Researcher: The target is the bacterial small ribosomal subunit protein bS20: MANIKSQKKRIRQDEKKNLRNKDKKTALRTSIKAILNSESDVEKEQKDTVIKNLDRAYSNGIITKNYRDRNKSRISKL

The starting antibody Fv, with VH and VL each numbered sequentially, is: VH: QITLKESGPTLVKPTQTLTLTCTVSGFSLRRFAVHWIRQPPGKALEWLGVIDYDGDKDYNAAFMSRLTITKDNSKNQVVLTMNNMDPVDTATYYCARSLRLMNQLNYWGQGTLVTVSS VL: DIQMTQSPSSLSASVGDRVTITCKASQDIEDEVAWYQQKPGKAPKLLIYDATFSHTGVPDRFSGSGYGTDFTFTISSLQPEDIATYFCQQGYSLPPTFGQGTKLEIK

Predicted starting complex, target first:
């Protein structure tokens, strides 16, 4: 039987990690949609930043490979 | 102000070719895709095809043997050509602009009813 | 092709009611769903794109939610001018496909 204090701490840490990942995913999604819905030209620096964040989010397990690849392709064509 | 407007014949005989022109304003055909969609009376919308900012085209497989979509960026015109019209092709035809390289249609023309009958 | 199954096909409600319409996609389409309003004899108008984002000029009473295959469109407080047919559309893959629509009537 796991130590109750140790088990309780691990549960709290898992909950905080899940909330942070949801927030990171929401922020990334918002930044992608803002670029994709812009009526104006999108600066290269803005595109590069979002693409970098897509790659980081994928490597951190926040988004799937398909989600990253689809959105990178769209943004690079802007 | 972003606008799209369909123009062309409203009556076509069976076997004839339909040609519709979408005239756009307020955005560049060099930056945005334009789609063609139709709606038979009382029925769901049917996507026909798209011409993208760079001139790449995609057609619905159900219609692709009869469809051609072209554009003239300098004239702000997108043209739909549909061969061998049949009475089942009677519908309101729309052109619409998508959100950048996406397929969600944020601006629509008013539509034009095309009737195919003898 | 991805099928969009919309329910209900018709709906009758009173002014001030909360109205909910659903769409189910035949496969995972992430958030790439749009919701349209179409009044008789008029072109569709985009209300919600990417499941949750309001298009420019759309009143706050219109909202959307969902991810994956199950999507919901809501009118928080129905107004008389909201009489229309509402339908969803997936933009995830070609060909884009549409739900069959929900005809909304006011009692």
């Amino acid at each position: 039987m796991a130590n109750i204090k140790s088990q309780k701490k691990r549960i709290r840490q898992d909950e905080k990690k899940n909330l942070r990942n949801k927030d990171k995913k929401t922020a990334l999604r918002t930044s992608i949609k803002a670029i994709l819905n812009s009526e104006s030209d999108v600066e290269k620096e803005q595109k590069d930043t979002v693409i970098k964040n897509l790659d980081r989010a994928y490597s951190n397990g926040i988004i799937t490979k398909n989600y990253r690849d689809r959105n990178k392709s769209r943004i690079s064509k802007l | 102000q972003i606008t799209l407007k369909e123009s062309g014949p409203t009556l076509v005989k069976p076997t004839q070719t339909l040609t519709l022109t979408c005239t756009v304003s307020g955005f560049s055909l060099r930056r945005f895709a334009v789609h063609w969609i139709r709606q038979p009376p009382g029925k769901a919308l049917e996507w026909l095809g798209v011409i993208d900012y760079d001139g790449d085209k995609d057609y619905n497989a159900a219609f692709m043997s009869r469809l051609t979509i072209t554009k003239d960026n300098s004239k702000n015109q997108v043209v739909l050509t549909m061969n061998n019209m049949d009475p089942v092709d009677t519908a309101t035809y729309y052109c619409a602009r998508s959100l950048r390289l996406m397929n969600q249609l944020n601006y629509w023309g008013q539509g034009t009813l095309v009737t195919v009958s003898s | 092709d991805i099928q969009m199954t919309q329910s209900p096909s018709s709906l009758s409600a009173s002014v001030g009611d909360r109205v909910t319409i659903t769409c189910k996609a035949s496969q995972d389409i992430e958030d790439e769903v749009a919701w349209y309003q179409q009044k008789p004899g008029k072109a569709p108008k985009l209300l919600i794109y990417d499941a949750t984002f309001s298009h420019t000029g759309v009143p706050d009473r219109f909202s959307g939610s969902g991810y994956g295959t199950d999507f919901t469109f809501t009118i928080s407080s129905l107004q008389p001018e909201d009489i229309a047919t509402y339908f969803c559309q997936q933009g995830y893959s070609l060909p884009p496909t549409f739900g069959q629509g929900t005809k909304l009537e006011i009692k």

Modeller: All the structures and binding outcomes here are computed, not measured.

Researcher: The first mutant is VL E30→M + E32→I. Both CDR-L1 glutamates form salt bridges with target R70; VL E30 also rests against target Y67, and VL E32 pairs with target R74. Does it retain less predicted affinity than the starting design?

Modeller: Yes, it is predicted to retain less, and no reliable binding arrangement emerges. Hydrophobic side chains cannot balance the arginines' charge, which probably explains the loss. The starting design stays.

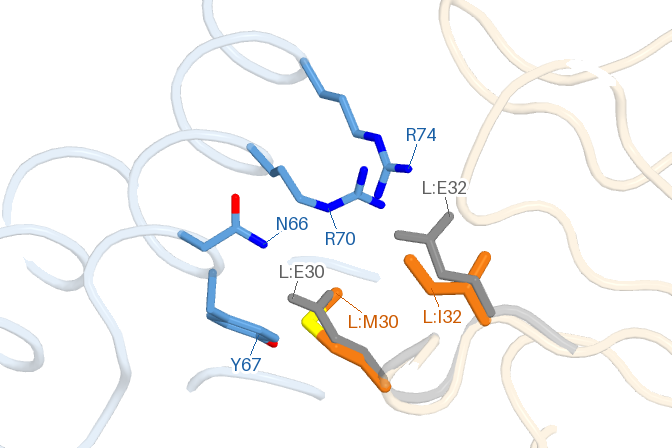
VL E30→M + E32→I overlaid on the earlier pose, with old side chains gray, new ones orange, and target N66, Y67, R70 and R74 blue. Dashes in these pictures mark polar contacts in a single prediction; the description keeps to bonds found in a majority of the models.

Researcher: VH R100, in CDR-H3, hydrogen-bonds to the backbone of target S38 and S40 and touches L78. VL E30 pairs with target R70, and VL F53, in CDR-L2, lies against target R29 and K33. Does VH R100→G + VL E30→R + F53→R reduce binding?

Modeller: Yes, it reduces predicted binding and is dropped. Its contacts are uncertain. The new arginines may be repelled by the target's basic residues, though glycine also removes an interacting side chain.

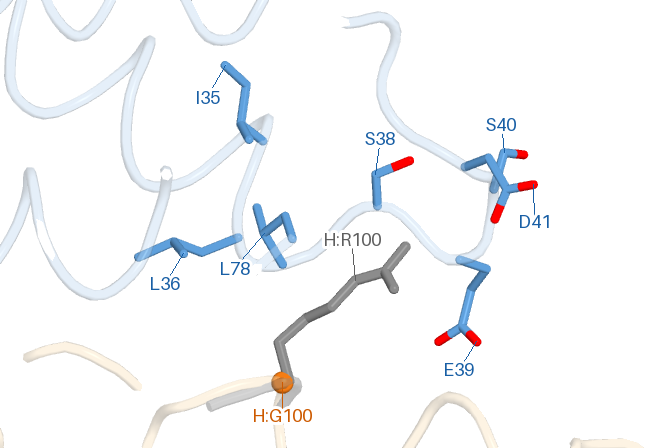
VH R100→G overlaid on the earlier pose, near target S38, S40, D41 and L78.

Researcher: Does VH R100→Y + M102→F favour binding or disfavour it? The arginine holds the target backbone, and the methionine, also in CDR-H3, touches target L36 and R74.

Modeller: It disfavours it in the prediction, so the starting design remains. The complex is poorly defined, but two rigid rings may fit badly where flexible chains sat.

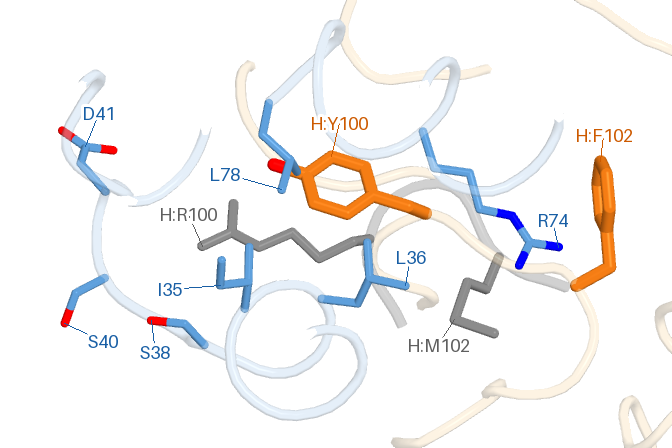
VH R100→Y + M102→F overlaid on the earlier pose, near target L36, S38, S40, R74 and L78.

Researcher: Suppose I introduce VH L99→Y, where the CDR-H3 leucine only grazes target N37. What happens to binding?

Modeller: Predicted binding increases, making this the best design so far. The tyrosine lies along target N37, S38 and E39, hydrogen-bonding to E39 and the N37 backbone. Its larger surface and hydroxyl probably suit this polar junction of helix and loop. Nearby, VL D50 takes over from VL Y49 in bonding to target N37, VH R100 loses its bond to target S38, and VH L101 leaves target R74.

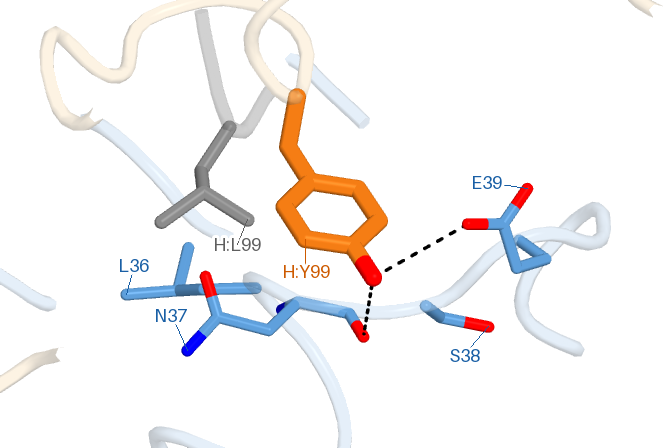
VH L99→Y with target L36, N37, S38 and E39.

Researcher: VH R97, in CDR-H3, forms a salt bridge with target E39. Does the VH R97→Y mutant retain less affinity than the best design so far?

Modeller: Yes, far less by prediction, and it is set aside. No dependable pose emerges, but tyrosine cannot supply the positive charge that target E39 appears to need here.

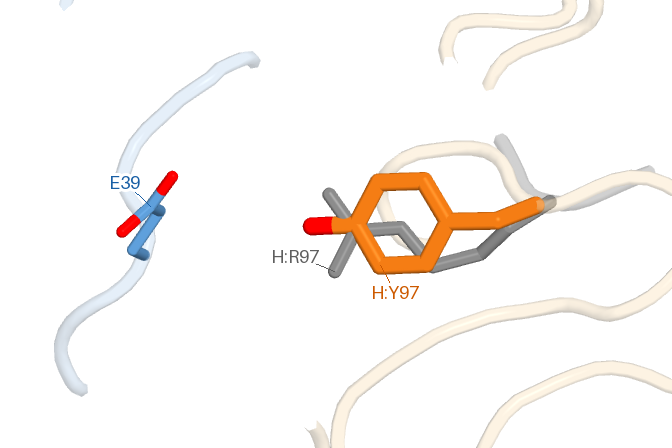
VH R97→Y with target E39.

Researcher: Does VH R97→Y + R100→Q reduce binding? These arginines currently contact target E39 and L78, respectively.

Modeller: Yes, modelled binding falls sharply, with no clear placement of the antibody. Both arginines stay. Since VH R97→Y is very damaging alone, this says little about the glutamine.

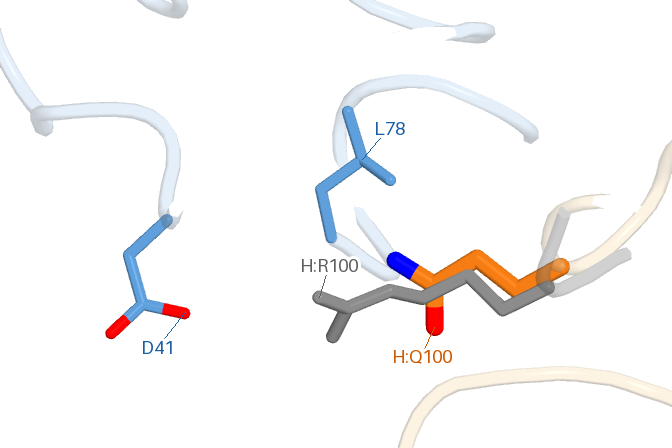
VH R100→Q with target D41 and L78.

Researcher: Does VL E30→V, replacing the glutamate that meets target Y67 and R70, favour binding or disfavour it?

Modeller: It strongly disfavours predicted binding, so the glutamate stays. Valine's contacts are unresolved, but it is short and uncharged. This single replacement suggests that reaching target R70 with a negative charge matters.

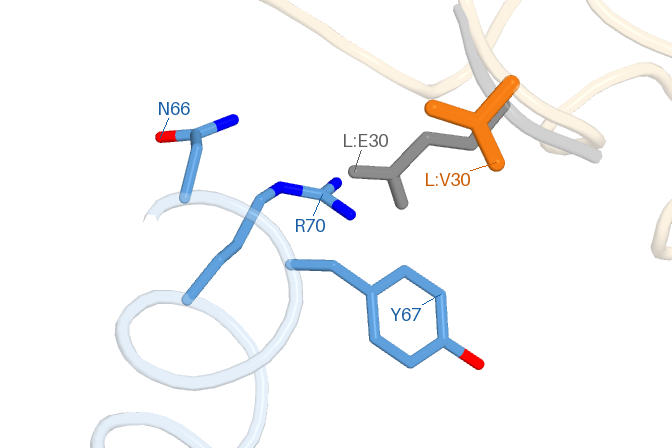
VL E30→V overlaid on the earlier pose, near target N66, Y67 and R70.

Researcher: Take VH Y53→W + VL Y49→R + T52→D. VH Y53, in CDR-H2, brushes target K77; framework VL Y49 rests on target N37; and VL T52, in CDR-L2, hydrogen-bonds to target R29. What happens to binding?

Modeller: Computed binding increases, and all three replacements are carried forward. VL D52 forms a salt bridge with target R29, while the tryptophan and arginine keep much the same contacts as their predecessors. VL E32 gains a bridge to target K33, and VH L101 replaces VH M102 against target R74. The added charge pairing is a plausible cause, though no replacement is tested alone.

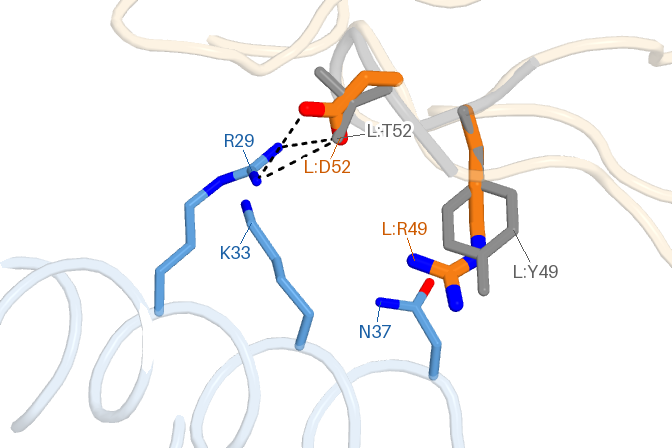
VL Y49→R + T52→D with target R29, K33 and N37.

Researcher: VH M102 now touches target L36, and VL R49 touches target N37. Does VH M102→R + VL R49→Y retain less affinity than the best design so far?

Modeller: No, it is predicted to hold more, and becomes the best design so far. VH R102 still touches target L36 and adds a hydrogen bond to N37, against which the restored VL Y49 also rests. VH L101 reaches target L78, while VL E32 loses its bridge to target K33. The new bond may outweigh the arginine's closeness to positively charged target K33 and R74, but restoring the tyrosine could also contribute.

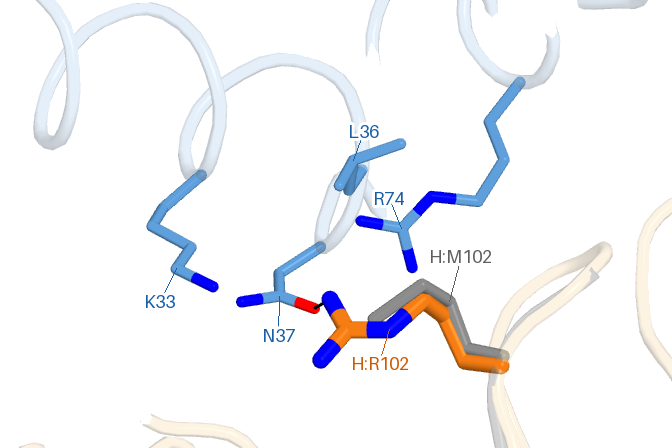
VH M102→R with target K33, L36, N37 and R74.

Researcher: VL D50, in CDR-L2, forms a salt bridge with target K33 and hydrogen-bonds to target N37 and, through its backbone, R29. VH R97 pairs with target E39. Does VH R97→Y + VL D50→Q reduce binding?

Modeller: Yes, it greatly reduces expected binding and is not kept. The glutamine retains only the backbone bond, and the new tyrosine finds no lasting partner. VH Y99 also loses target S38 and E39. New hydrogen bonds from VH R100 and VL E30 apparently cannot make up for this and the missing salt bridges.

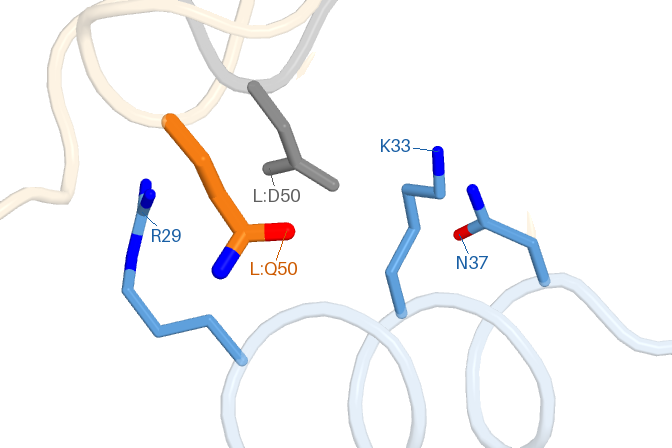
VL D50→Q with target R29, K33 and N37.

Researcher: Does VH R102→L favour binding or disfavour it? The arginine contacts target L36 and N37, close to K33 and R74.

Modeller: It heavily disfavours modelled binding, leaving no trustworthy pose, so arginine stays. Leucine removes the like charge but cannot make the side-chain bond to target N37. Since methionine was workable here, a long, unbranched shape may matter too.

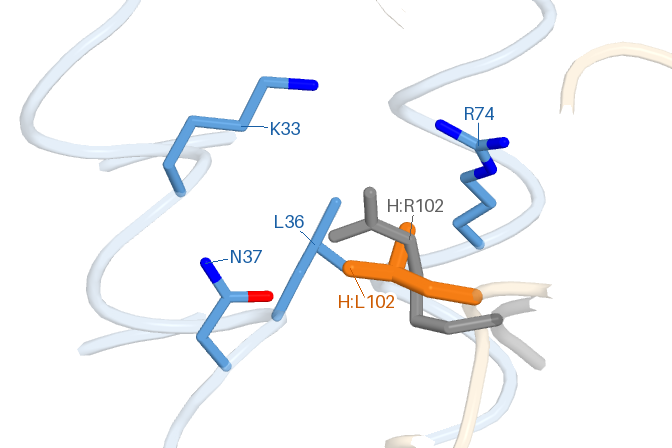
VH R102→L with target K33, L36, N37 and R74.

Researcher: Suppose I introduce VH Y99→E + VL D50→N + F53→L. The tyrosine covers target N37 to E39, the aspartate meets target R29, K33 and N37, and the phenylalanine lies on target R29 and K33. What happens to binding?

Modeller: Predicted binding decreases steeply, and the mutant is discarded. Its geometry is uncertain, but the glutamate could repel target E39, while the VL replacements remove a charge and a ring beside target K33.

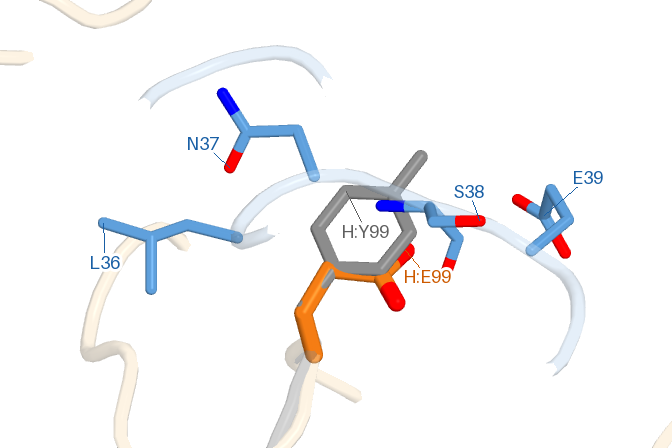
VH Y99→E overlaid on the earlier pose, near target N37, S38 and E39.

Researcher: Between them, VL D31, D50 and D52 form salt bridges with target R29 and K33. Does VL D31→T + D50→L + D52→N retain less affinity than the best design so far?

Modeller: Yes, much less is predicted, and the aspartates stay. No convincing complex forms in the model, probably because this basic patch loses its acidic partners together.

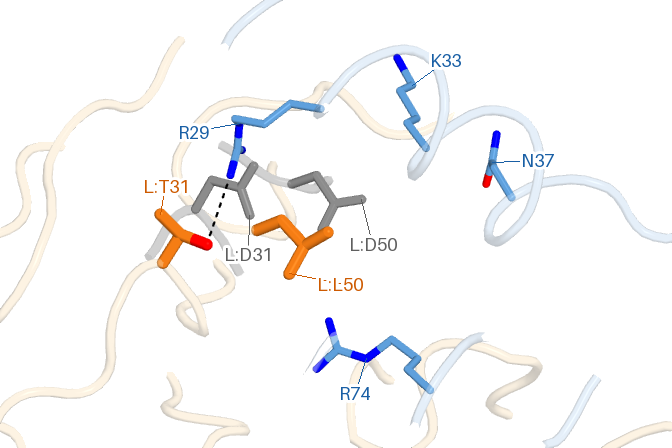
VL D50→L + D31→T with target R29, K33, N37 and R74.

Researcher: VH F32, in CDR-H1, leans on target E39, and VL D31, in CDR-L1, bridges target R29 and K33. Does VH F32→Y + VL D31→Q reduce binding?

Modeller: Yes, computed binding drops a long way, and neither is kept. The tyrosine hydrogen-bonds to target E39 and the glutamine to target R29. VH R100 gains bonds to the target backbone, but VH Y99 loses target S38 and E39. The cost may come from the lost salt bridges, from the tyrosines competing for target E39, or both.

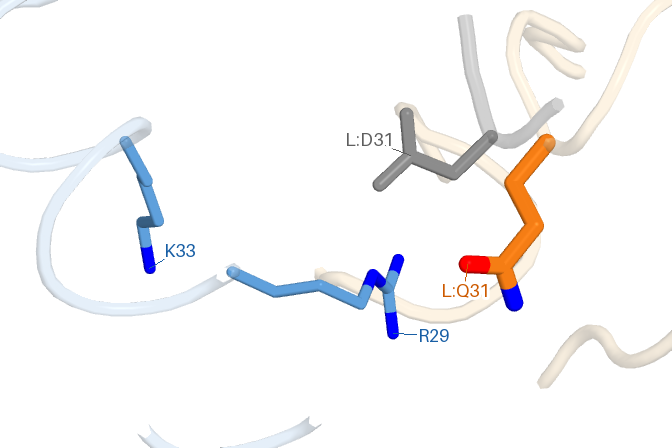
VL D31→Q with target R29 and K33.

Researcher: Does VL D50→Y + F53→D + Y92→Q favour binding or disfavour it? The first two positions meet target R29 and K33, while VL Y92, in CDR-L3, hydrogen-bonds to target N66 and lies against R70, bonding to it through the backbone.

Modeller: It strongly disfavours predicted binding and is dropped. The contacts cannot be read reliably. An acid at VL 53 seemingly fails to compensate for removing one at VL 50 along with the original aromatic contacts.

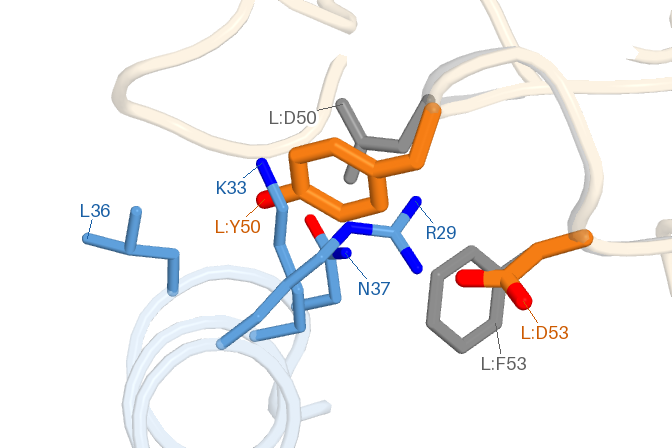
VL D50→Y + F53→D overlaid on the earlier pose, near target R29, K33, L36 and N37.

Researcher: Consider VH Y99→R + VL E32→R. The tyrosine hydrogen-bonds to target E39, and the glutamate pairs with target R70 and R74. What happens to binding?

Modeller: Expected binding decreases greatly, so both residues stay as they were. There is no settled pose, but an arginine facing target R70 and R74 would probably turn attraction into repulsion. The effect at VH 99 cannot be separated out.

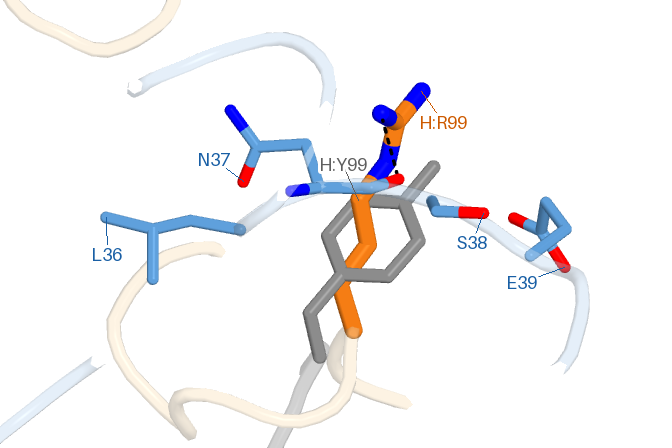
VH Y99→R with target L36, N37, S38 and E39.

Researcher: VH Y99 lies along target N37 to E39, whereas VL P96, in CDR-L3, has no consistent target contact. Does VH Y99→P + VL P96→L retain less affinity than the best design so far?

Modeller: Yes, far less in the prediction, and it is rejected. Neither new residue engages the target steadily. VH R31 and Q104 gain hydrogen bonds, but VH R100 loses a salt bridge with target D41. Losing the tyrosine's contacts is a likely cause, and either replacement might reshape its loop.

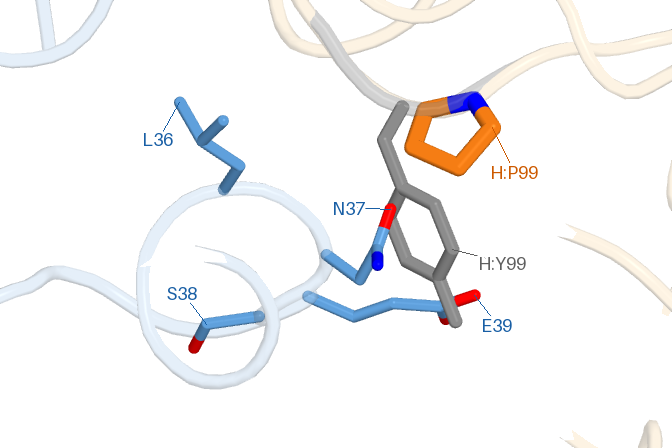
VH Y99→P with target L36, N37, S38 and E39.

Researcher: Does VH R102→F + VL Y49→F + D50→W reduce binding? All three old residues contact target N37, and the aspartate also pairs with target K33.

Modeller: Yes, it reduces modelled binding severely and is not carried forward. The arrangement is uncertain, but these rings would probably crowd target N37, disrupt its hydrogen bonds and deprive K33 of a charge partner.

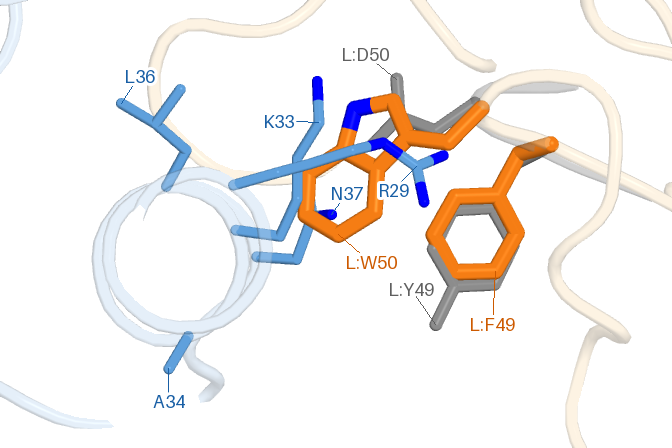
VL D50→W + Y49→F overlaid on the earlier pose, near target R29, K33 and N37.

Researcher: Which design is best overall?

Modeller: The one carrying VH Y53→W + L99→Y + M102→R + VL T52→D. It is predicted to bind far better than the start, with a confidently modelled interface. Its sequence is: VH: QITLKESGPTLVKPTQTLTLTCTVSGFSLRRFAVHWIRQPPGKALEWLGVIDWDGDKDYNAAFMSRLTITKDNSKNQVVLTMNNMDPVDTATYYCARSYRLRNQLNYWGQGTLVTVSS VL: DIQMTQSPSSLSASVGDRVTITCKASQDIEDEVAWYQQKPGKAPKLLIYDADFSHTGVPDRFSGSGYGTDFTFTISSLQPEDIATYFCQQGYSLPPTFGQGTKLEIK

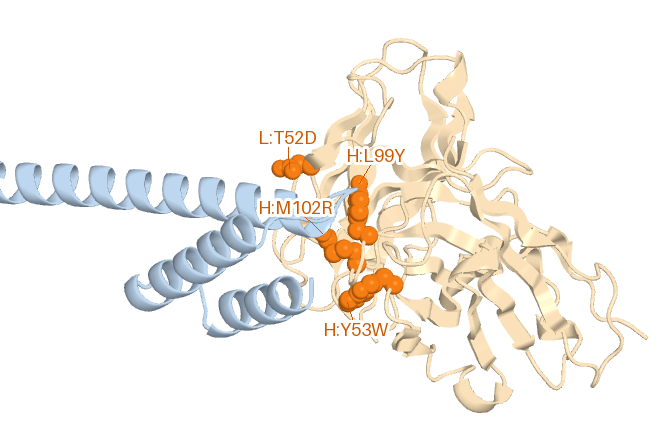
The whole final complex, with the target pale blue, the binder pale orange and side chains that differ from the start as orange spheres.

Researcher: What does this target want from a binder?

Modeller: The predictions favour an acidic VL surface facing the target's basic helices: VL E30 and E32 for target R70 and R74, and VL D31, D50 and D52 for target R29 and K33. Aromatic VL Y49, F53 and Y92 supply packing alongside them.

At the target's acidic loop, they favour positive charges, with VH R97 at target E39 and VH R31 and R100 at target D41. Between these regions, they favour side chains that both pack and hydrogen-bond: tyrosine at VH 99 and arginine at VH 102, with hydrophobic VH L101 against target R74, K77 and L78.

Single replacements give the clearest support for VH R97, Y99 and R102 and VL E30; the rest depends on combined replacements or modelled contacts. The predictions argue against neutralising or reversing the VL acids, removing the charge at VH 97, or swapping the polar partners of target N37 for hydrophobic side chains.